The target is an antibiotic biosynthesis monooxygenase from Rhizobiaceae: MNVMTLTKSRTSIFRVDRMTCPADHRLALEDRLAIIHGYFETLPGCLYNKVAIADGGETVHLVTIVEWESQKALADAKAKVAEFYGAIDFDPKAFMAERGIVAEFGTYAGLAI

The starting binder is a nanobody: EVQLVESGGGLVQAGDSLRLSCTASGRTGDIYATAWFRQAPGKEREFVSVIKVSTGKTDYADSVRGRFSISADSAKNTVYLQMNSLKPEDTAVYYCAVFLLGRGGSSRRGSGGIHWGQGTQVTVSS

In silico complex, binder last:
Amino acid sequence: MNVMTLTKSRTSIFRVDRMTCPADHRLALEDRLAIIHGYFETLPGCLYNKVAIADGGETVHLVTIVEWESQKALADAKAKVAEFYGAIDFDPKAFMAERGIVAEFGTYAGLAI
Amino acid sequence: EVQLVESGGGLVQAGDSLRLSCTASGRTGDIYATAWFRQAPGKEREFVSVIKVSTGKTDYADSVRGRFSISADSAKNTVYLQMNSLKPEDTAVYYCAVFLLGRGGSSRRGSGGIHWGQGTQVTVSS
Repeated sequence: MNVMTLTKSRTSIFRVDRMTCPADHRLALEDRLAIIHGYFETLPGCLYNKVAIADGGETVHLVTIVEWESQKALADAKAKVAEFYGAIDFDPKAFMAERGIVAEFGTYAGLAI
Repeated sequence: EVQLVESGGGLVQAGDSLRLSCTASGRTGDIYATAWFRQAPGKEREFVSVIKVSTGKTDYADSVRGRFSISADSAKNTVYLQMNSLKPEDTAVYYCAVFLLGRGGSSRRGSGGIHWGQGTQVTVSS
């Protein structure tokens, strides 16, 4: 008799960040997101990682969606990302403030639906 | 548009030194920083060292600080990792990575982001 064991609550965690960016700073933001989200791909527990954009004339709107397999994976990733930012001399708060980029950060628990 | 060639890996004994090289070609003018990462069997990829091109500023993971030294030869588009006092726990595949930024605010659509080399094996026997 073969028993297929379905393991786990899917307690994955989503980080969904929304950014409003002046159009003339779009390429600079995209370059930075490419580095940062490229780094996420190397971290344990990164299950989904996408960046999307909606053009809005003088401003653009971006959303980043990253799924982590667990709260522990997210917490570990946060620590490694902070270390990474320091190592490459990147200050995301200053970068955004200097360019008029506004971000709303969100953390969501995955639902099994 | 950016190509990376790592070299210098090999099998050595504990206490030995090795020097890794990472040579970039193509869009090298857009490189902001070059870093080394490593991945041991069964472990996650981890940061080793970085050098920022414009300032020469360097940083190191705590596990290698004082033993490893990163440097650049901009004329050759080459970054070196000097690894001294090697330990068995330094055994890993070492990856070169370059961080590309477009020319900030440029209309040119850049291929910004992080670009990885193929890796070079370093094995340290006791």

The site is mostly helical. One stretch of the target presents Asp31, Arg32, Ile35, Gly38, Tyr39 and Thr42, while another presents Phe84, Ala87 and Ile88, followed by Asp89 in a loop. The nanobody meets them with its framework and its three binding loops, CDR1 to CDR3. Numbering is sequential along each chain.

Everything said here about structure and binding comes from computed predictions, not measurements. Each trial mutates the parent sequence, the best binder so far, and is compared with it.

## Trial 1: K57H

Lys57 in CDR2 forms a salt bridge with target Asp89. Can histidine take its place?

The mutation is predicted to diminish binding, and no reliable pose emerges. Histidine is shorter and mostly neutral, so the lost charge pairing may matter in this sequence.

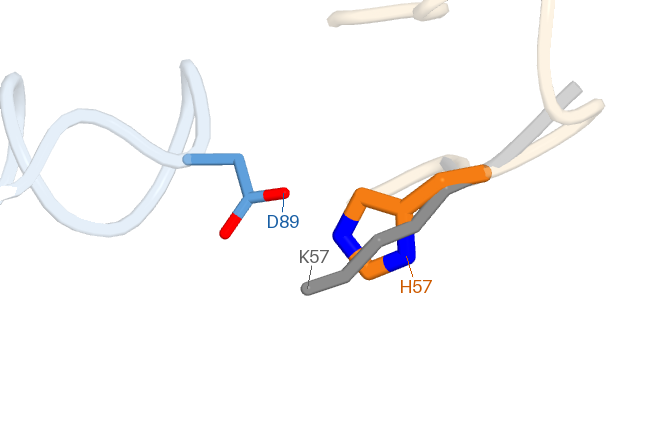
K57H overlaid on the parent pose near target Asp89, with the old side chain gray, the new one orange and the target blue. Only one of the repeated predictions is pictured each time, with dashes for its possible hydrogen bonds; only those that persist from model to model count as bonds in the text.

## Trial 2: S106F, G113F

In CDR3, Ser106 has no lasting contact, while Gly113 grazes target Asp31, Ala34 and Ile35. What do two phenylalanines do?

The predicted effect is strongly negative, leaving the binder's placement uncertain. A ring at 113 may crowd the helix, though neither mutation is isolated.

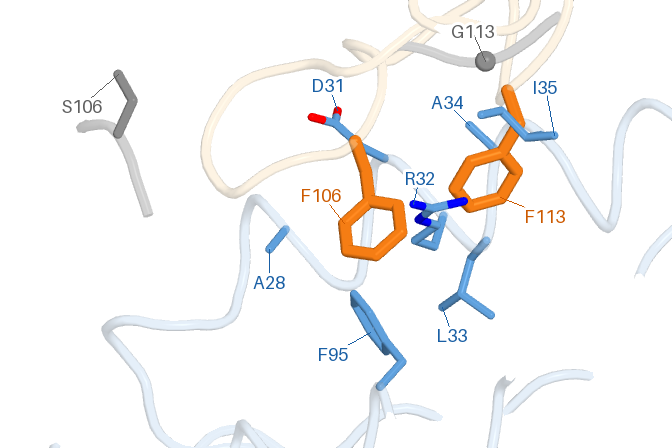
G113F and S106F on the parent pose, with target residues including Asp31, Ala34 and Ile35.

## Trial 3: Y32Q, S107M, G113Y

The binder's Tyr32, in CDR1, hydrogen-bonds to the backbone of target Ile88. Its Ser107 has no stable partner, and Gly113 skims the helix. How does replacing all three fare?

This variant is predicted to bind far more weakly and finds no clear pose. A lost hydrogen bond or bulk at 113 could be responsible.

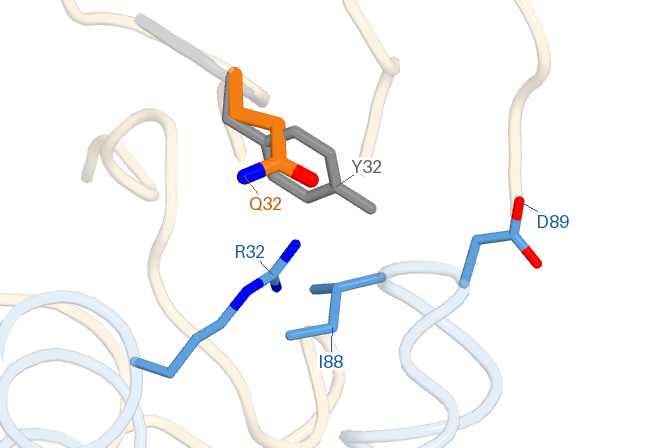
Y32Q on the parent pose, near target Arg32, Ile88 and Asp89.

## Trial 4: F99L, S107N

Phe99 in CDR3 rests against target Ile35, Phe84 and Ile88. What follows when it becomes leucine and the unengaged Ser107 becomes asparagine?

The pair is predicted to boost binding and enters the parent sequence. Leu99 keeps the same partners, and Asn107 stays free. Binder Glu44 gains a salt bridge with target Lys80, while Lys57 replaces Lys52 in packing against target Asp89. Leucine may fit the hydrophobic patch more easily, but the credit cannot be divided.

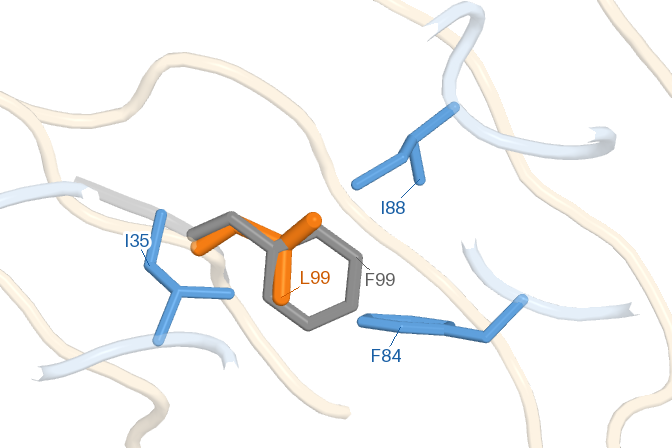
F99L beside target Ile35, Phe84 and Ile88.

## Trial 5: G113V

Gly113 only brushes target Asp31, Ala34 and Ile35. What does valine alone do here?

It is predicted to be very harmful, with no dependable pose. The loop probably needs glycine's small size or its backbone flexibility.

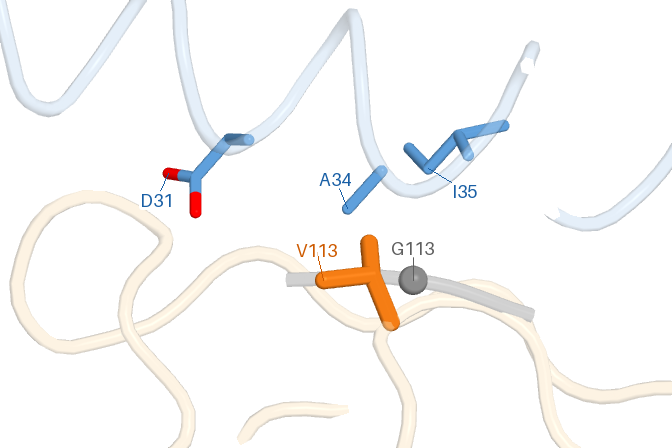
G113V beside target Asp31, Ala34 and Ile35.

## Trial 6: L101R

Leu101 in CDR3 lies against target Asp31, Arg32 and Ile35. Does arginine suit this mixed surface?

The predicted effect is sharply negative, and the complex is unresolved. Any attraction to target Asp31 seems outweighed by repulsion from Arg32 or poorer packing on Ile35.

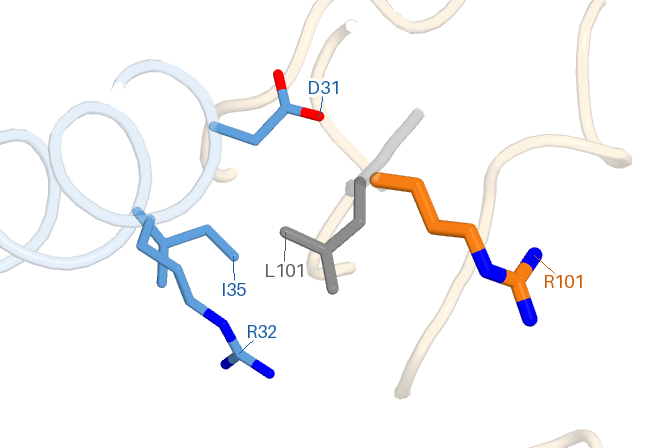
L101R on the parent pose, near target Asp31, Arg32 and Ile35.

## Trial 7: D59H

Asp59 in CDR2 sits against target Ala87. How does histidine compare?

It is predicted to be helpful and is carried forward. His59 still touches Ala87, binder Ile114 gains contact with target Tyr39, and binder Lys57 stops packing against Asp89. Removing a negative charge may suit a nonpolar spot near the target's acidic Glu83 and Asp89.

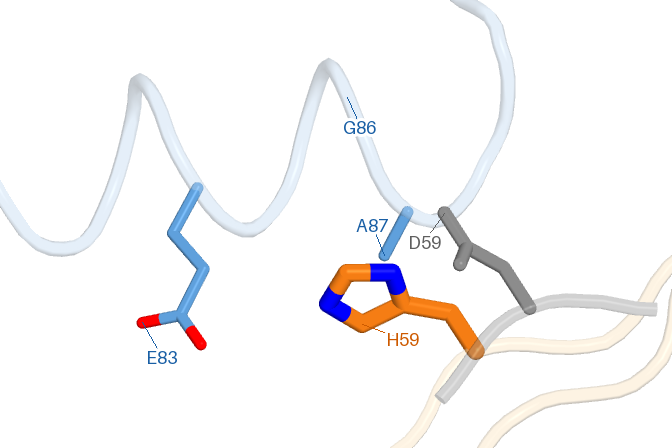
D59H beside target Glu83, Gly86 and Ala87.

## Trial 8: L101I

Leu101 covers target Asp31, Arg32 and Ile35. Does moving its branch point matter?

The mutation is predicted to be harmless but no improvement, so leucine stays. Isoleucine keeps the same contacts, suggesting that hydrophobic character matters more than exact shape.

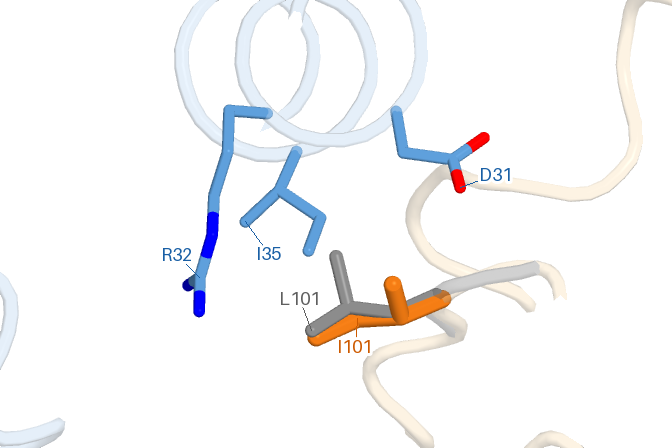
L101I beside target Asp31, Arg32 and Ile35.

## Trial 9: V50P, L101R, G113A

Val50 in CDR2 touches target Ala87 and Ile88, while Leu101 and Gly113 face the helix around target Ile35. What happens when all three change?

Binding is predicted to diminish greatly, with no settled pose. L101R, already harmful alone, may suffice, and proline could also distort the strand at 50.

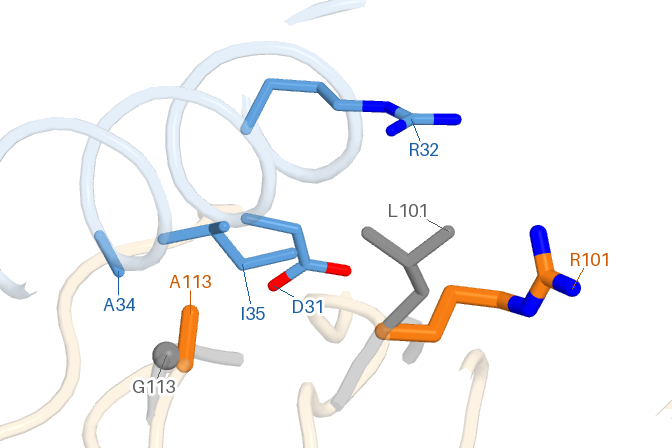
L101R and G113A on the parent pose, near target Asp31, Arg32, Ala34 and Ile35.

## Trial 10: R108D, G113N

Arg108 in CDR3 lightly touches target Leu27, and Gly113 skims the same helix. How do aspartate and asparagine fare?

The variant is predicted to bind much more weakly. Asp108 has no steady partner, while Asn113 hydrogen-bonds to the backbone of target Asp31 and meets Ala34 and Ile35. However, the pose shifts and binder Leu99 leaves Ile35, so the new contacts may displace better ones.

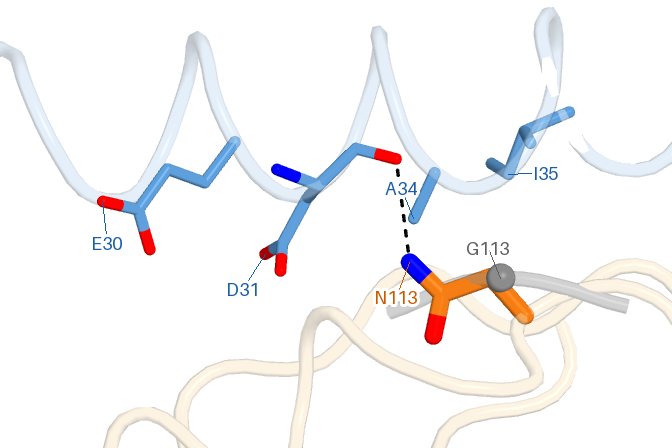
G113N beside target Glu30, Asp31, Ala34 and Ile35.

## Trial 11: Y32R, H59D

Binder Tyr32 bonds to the backbone of target Ile88, and His59 rests on target Ala87. What if they become arginine and aspartate?

The predicted effect is heavily negative, and no convincing pose remains. H59D undoes an earlier gain, and arginine may fail to reproduce the tyrosine's bond.

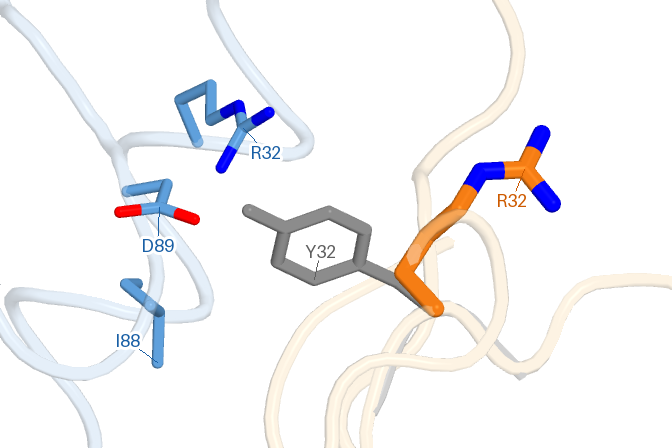
Y32R on the parent pose, near target Arg32, Ile88 and Asp89.

## Trial 12: G102A, R108Y, S111W

In CDR3, the backbone of Gly102 hydrogen-bonds to target Asp31, while Arg108 and Ser111 graze target Leu27 and Asp31, respectively. Do more hydrophobic residues suit these positions?

Together they are predicted to be very harmful. Ala102 keeps the bond, and neither aromatic residue finds a lasting partner. These small contact changes do not explain so large a loss.

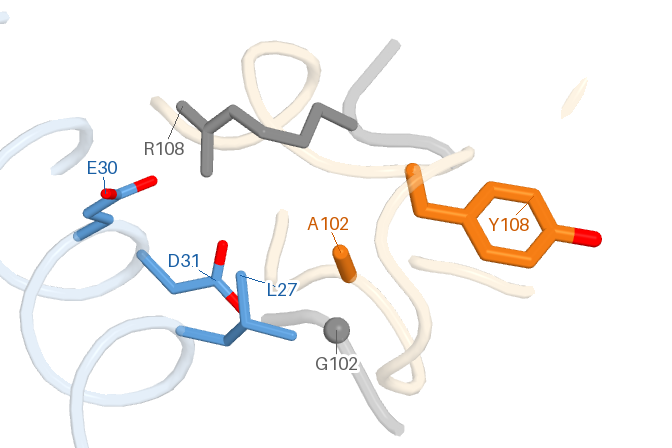
G102A and R108Y with target Leu27, Glu30 and Asp31.

## Trial 13: K57H, G102P, R109Q

Lys57 pairs with target Asp89, Gly102 bonds to target Asp31, and Arg109 in CDR3 has no regular contact. What does this combination do?

It is predicted to boost binding, and all three mutations join the parent sequence. His57 hydrogen-bonds to Asp89, Pro102 packs against Asp31, and Gln109 stays free. Binder Arg108 now lies on target Leu27 and forms a salt bridge with Asp31, although Leu99 loses target Phe84. Proline may steady CDR3 in a useful shape. K57H was harmful alone in the starting sequence, so it may merely be tolerated here.

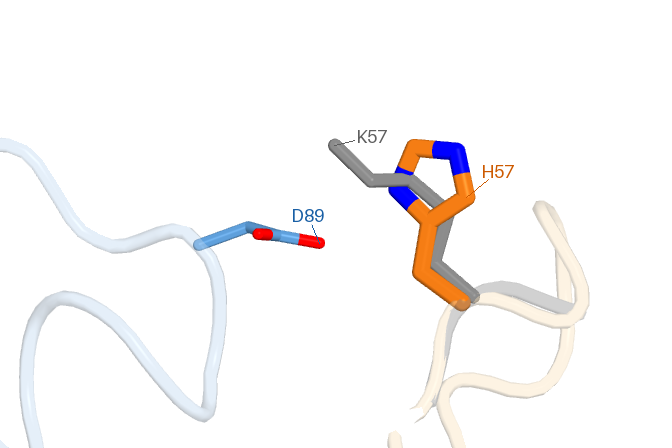
K57H beside target Asp89.

## Trial 14: R108H

Arg108 engages target Leu27 and Asp31. Can histidine stand in?

The variant is predicted to bind far more weakly. His108 holds neither partner and the pose shifts, breaking the contacts of binder His57, Gly112 and Ile114 with target Asp89, Asp31 and Gly38, respectively. Arginine's reach and charge probably anchor the loop.

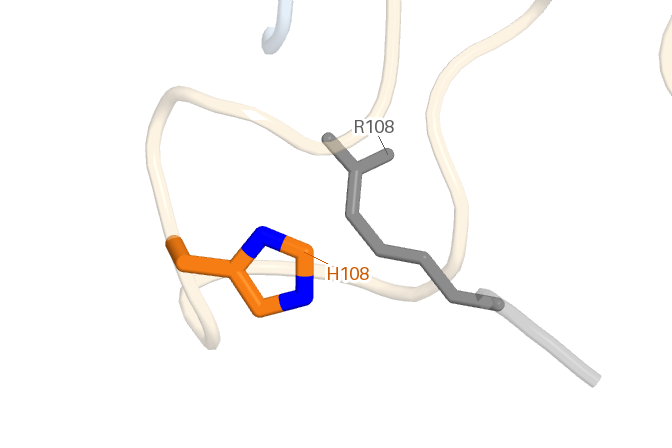
R108H, with the parent binder laid onto the new pose and no target residue close enough to draw.

## Trial 15: Y32V, H59R

Binder Tyr32 both bonds to and packs against target Ile88, while His59 touches target Ala87. How do valine and arginine compare?

They are predicted to diminish binding severely, leaving the pose undetermined. Valine's side chain cannot make tyrosine's hydrogen bond, a plausible cause, though Arg59 may contribute.

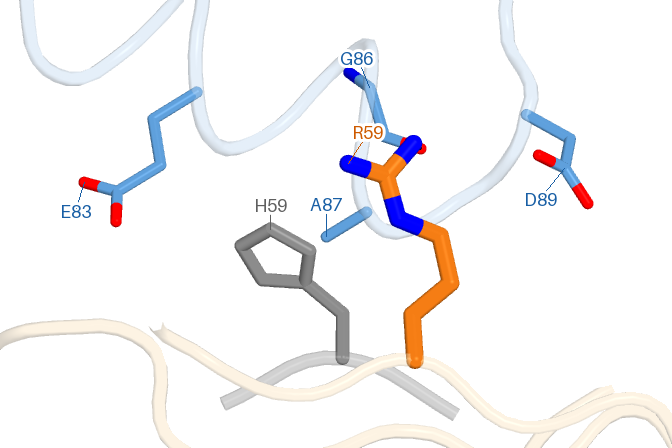
H59R beside target Glu83, Gly86, Ala87 and Asp89.

## Trial 16: L101R, I114M

Ile114 in CDR3 nestles against target Ile35, Gly38 and Tyr39, and Leu101 also reaches Ile35. What follows from changing both?

The predicted effect is strongly negative, with no trustworthy pose. L101R could account for that, so little is learned about methionine.

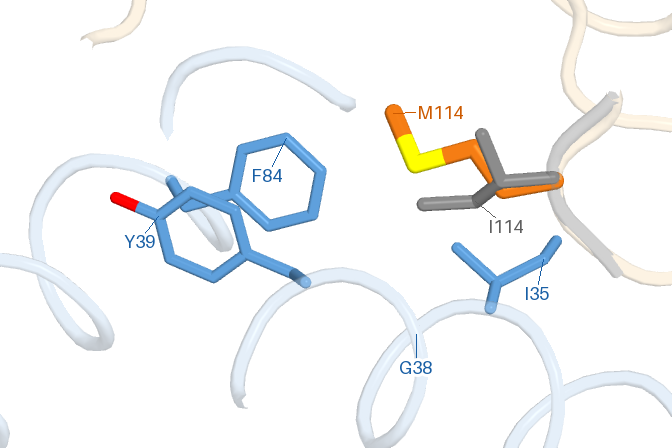
I114M on the parent pose, near target Ile35, Gly38, Tyr39 and Phe84.

## Trial 17: V50D, I114F

Val50 meets target Ala87, and Ile114 covers the patch around target Gly38. Do a charge and a ring fit there?

The pair is predicted to be highly harmful, and the binder cannot be placed reliably. Burying aspartate is probably costly, and phenylalanine may be too large.

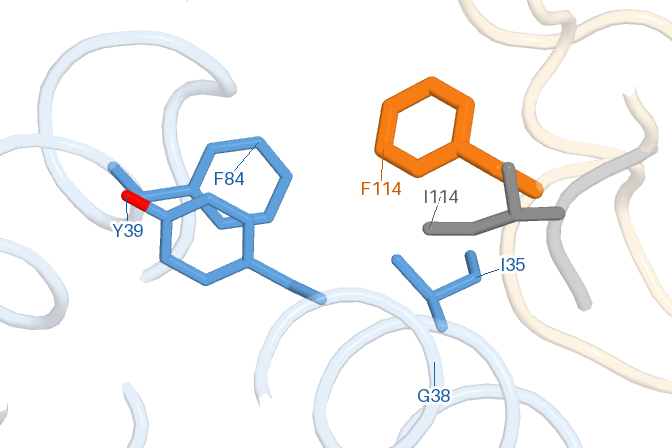
I114F on the parent pose, near target Ile35, Gly38, Tyr39 and Phe84.

## Trial 18: L99I, L101I, I114D

Leu99, Leu101 and Ile114 all touch target Ile35. What do two isoleucines and an aspartate do there?

This binder is predicted to bind much more weakly, in a different pose. Ile99 keeps target Ile35 and Ile88, Ile101 disengages, and Asp114 touches Ile35 while forming a salt bridge with target Arg32. Since L101I was harmless earlier, the new charge is the likeliest cause, though L99I is untested alone.

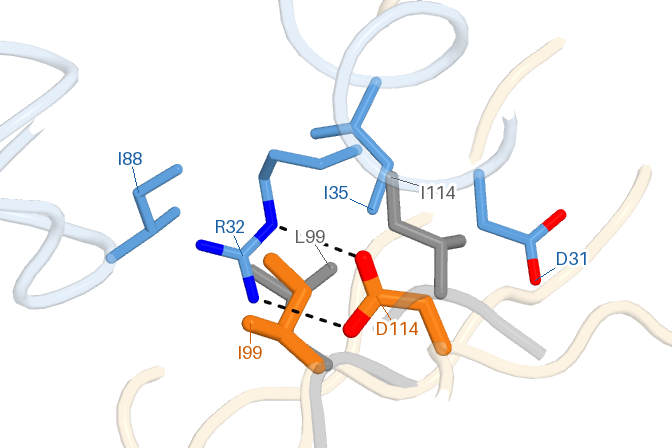
I114D and L99I near target Asp31, Arg32, Ile35 and Ile88, with the parent binder laid onto the new pose.

## Trial 19: V50F

Val50 sits against target Ala87. What does a larger hydrophobic residue bring?

Phenylalanine is predicted to diminish binding greatly. The binder adopts another pose, with Phe50 on target Ala34 and Ile35, suggesting that the original position lacks room for a ring.

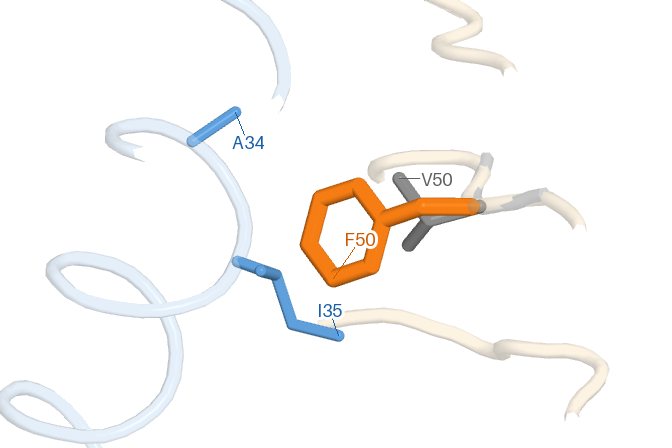
V50F near target Ala34 and Ile35, with the parent binder laid onto the new pose.

## What the predictions favor

The best design comes from trial 13 and carries K57H, D59H, F99L, G102P, S107N and R109Q: EVQLVESGGGLVQAGDSLRLSCTASGRTGDIYATAWFRQAPGKEREFVSVIKVSTGHTHYADSVRGRFSISADSAKNTVYLQMNSLKPEDTAVYYCAVLLLPRGGSNRQGSGGIHWGQGTQVTVSS

It is predicted to bind far more tightly than the starting nanobody, with a confidently modelled interface.

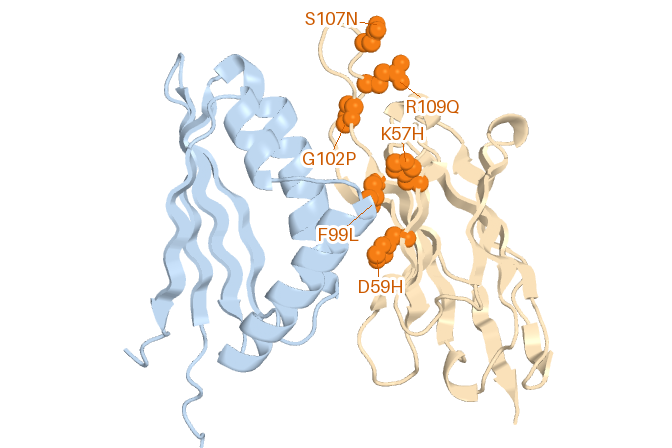
The final complex, with the target pale blue, the binder pale orange and side chains that differ from the start as orange spheres.

The predictions favor aliphatic side chains at binder positions 99, 101 and 114, clustered around target Ile35. Target Asp31 is held by the binder's Pro102, the Gly112 backbone and a long, positive Arg108. Along target Ala87 to Asp89, the favored binder offers a hydrogen-bonding Tyr32, a compact Val50, a positive Lys52 and histidine rather than aspartate at 59. Its framework residues Phe37, Glu44, Arg45, Phe47 and Trp116 complete the interface, though they, like Lys52, are never varied.

The predictions argue against replacing Gly113, enlarging Val50 or putting charge into the hydrophobic cluster. A new hydrogen bond or salt bridge is not expected to help if it pulls the binder out of this pose.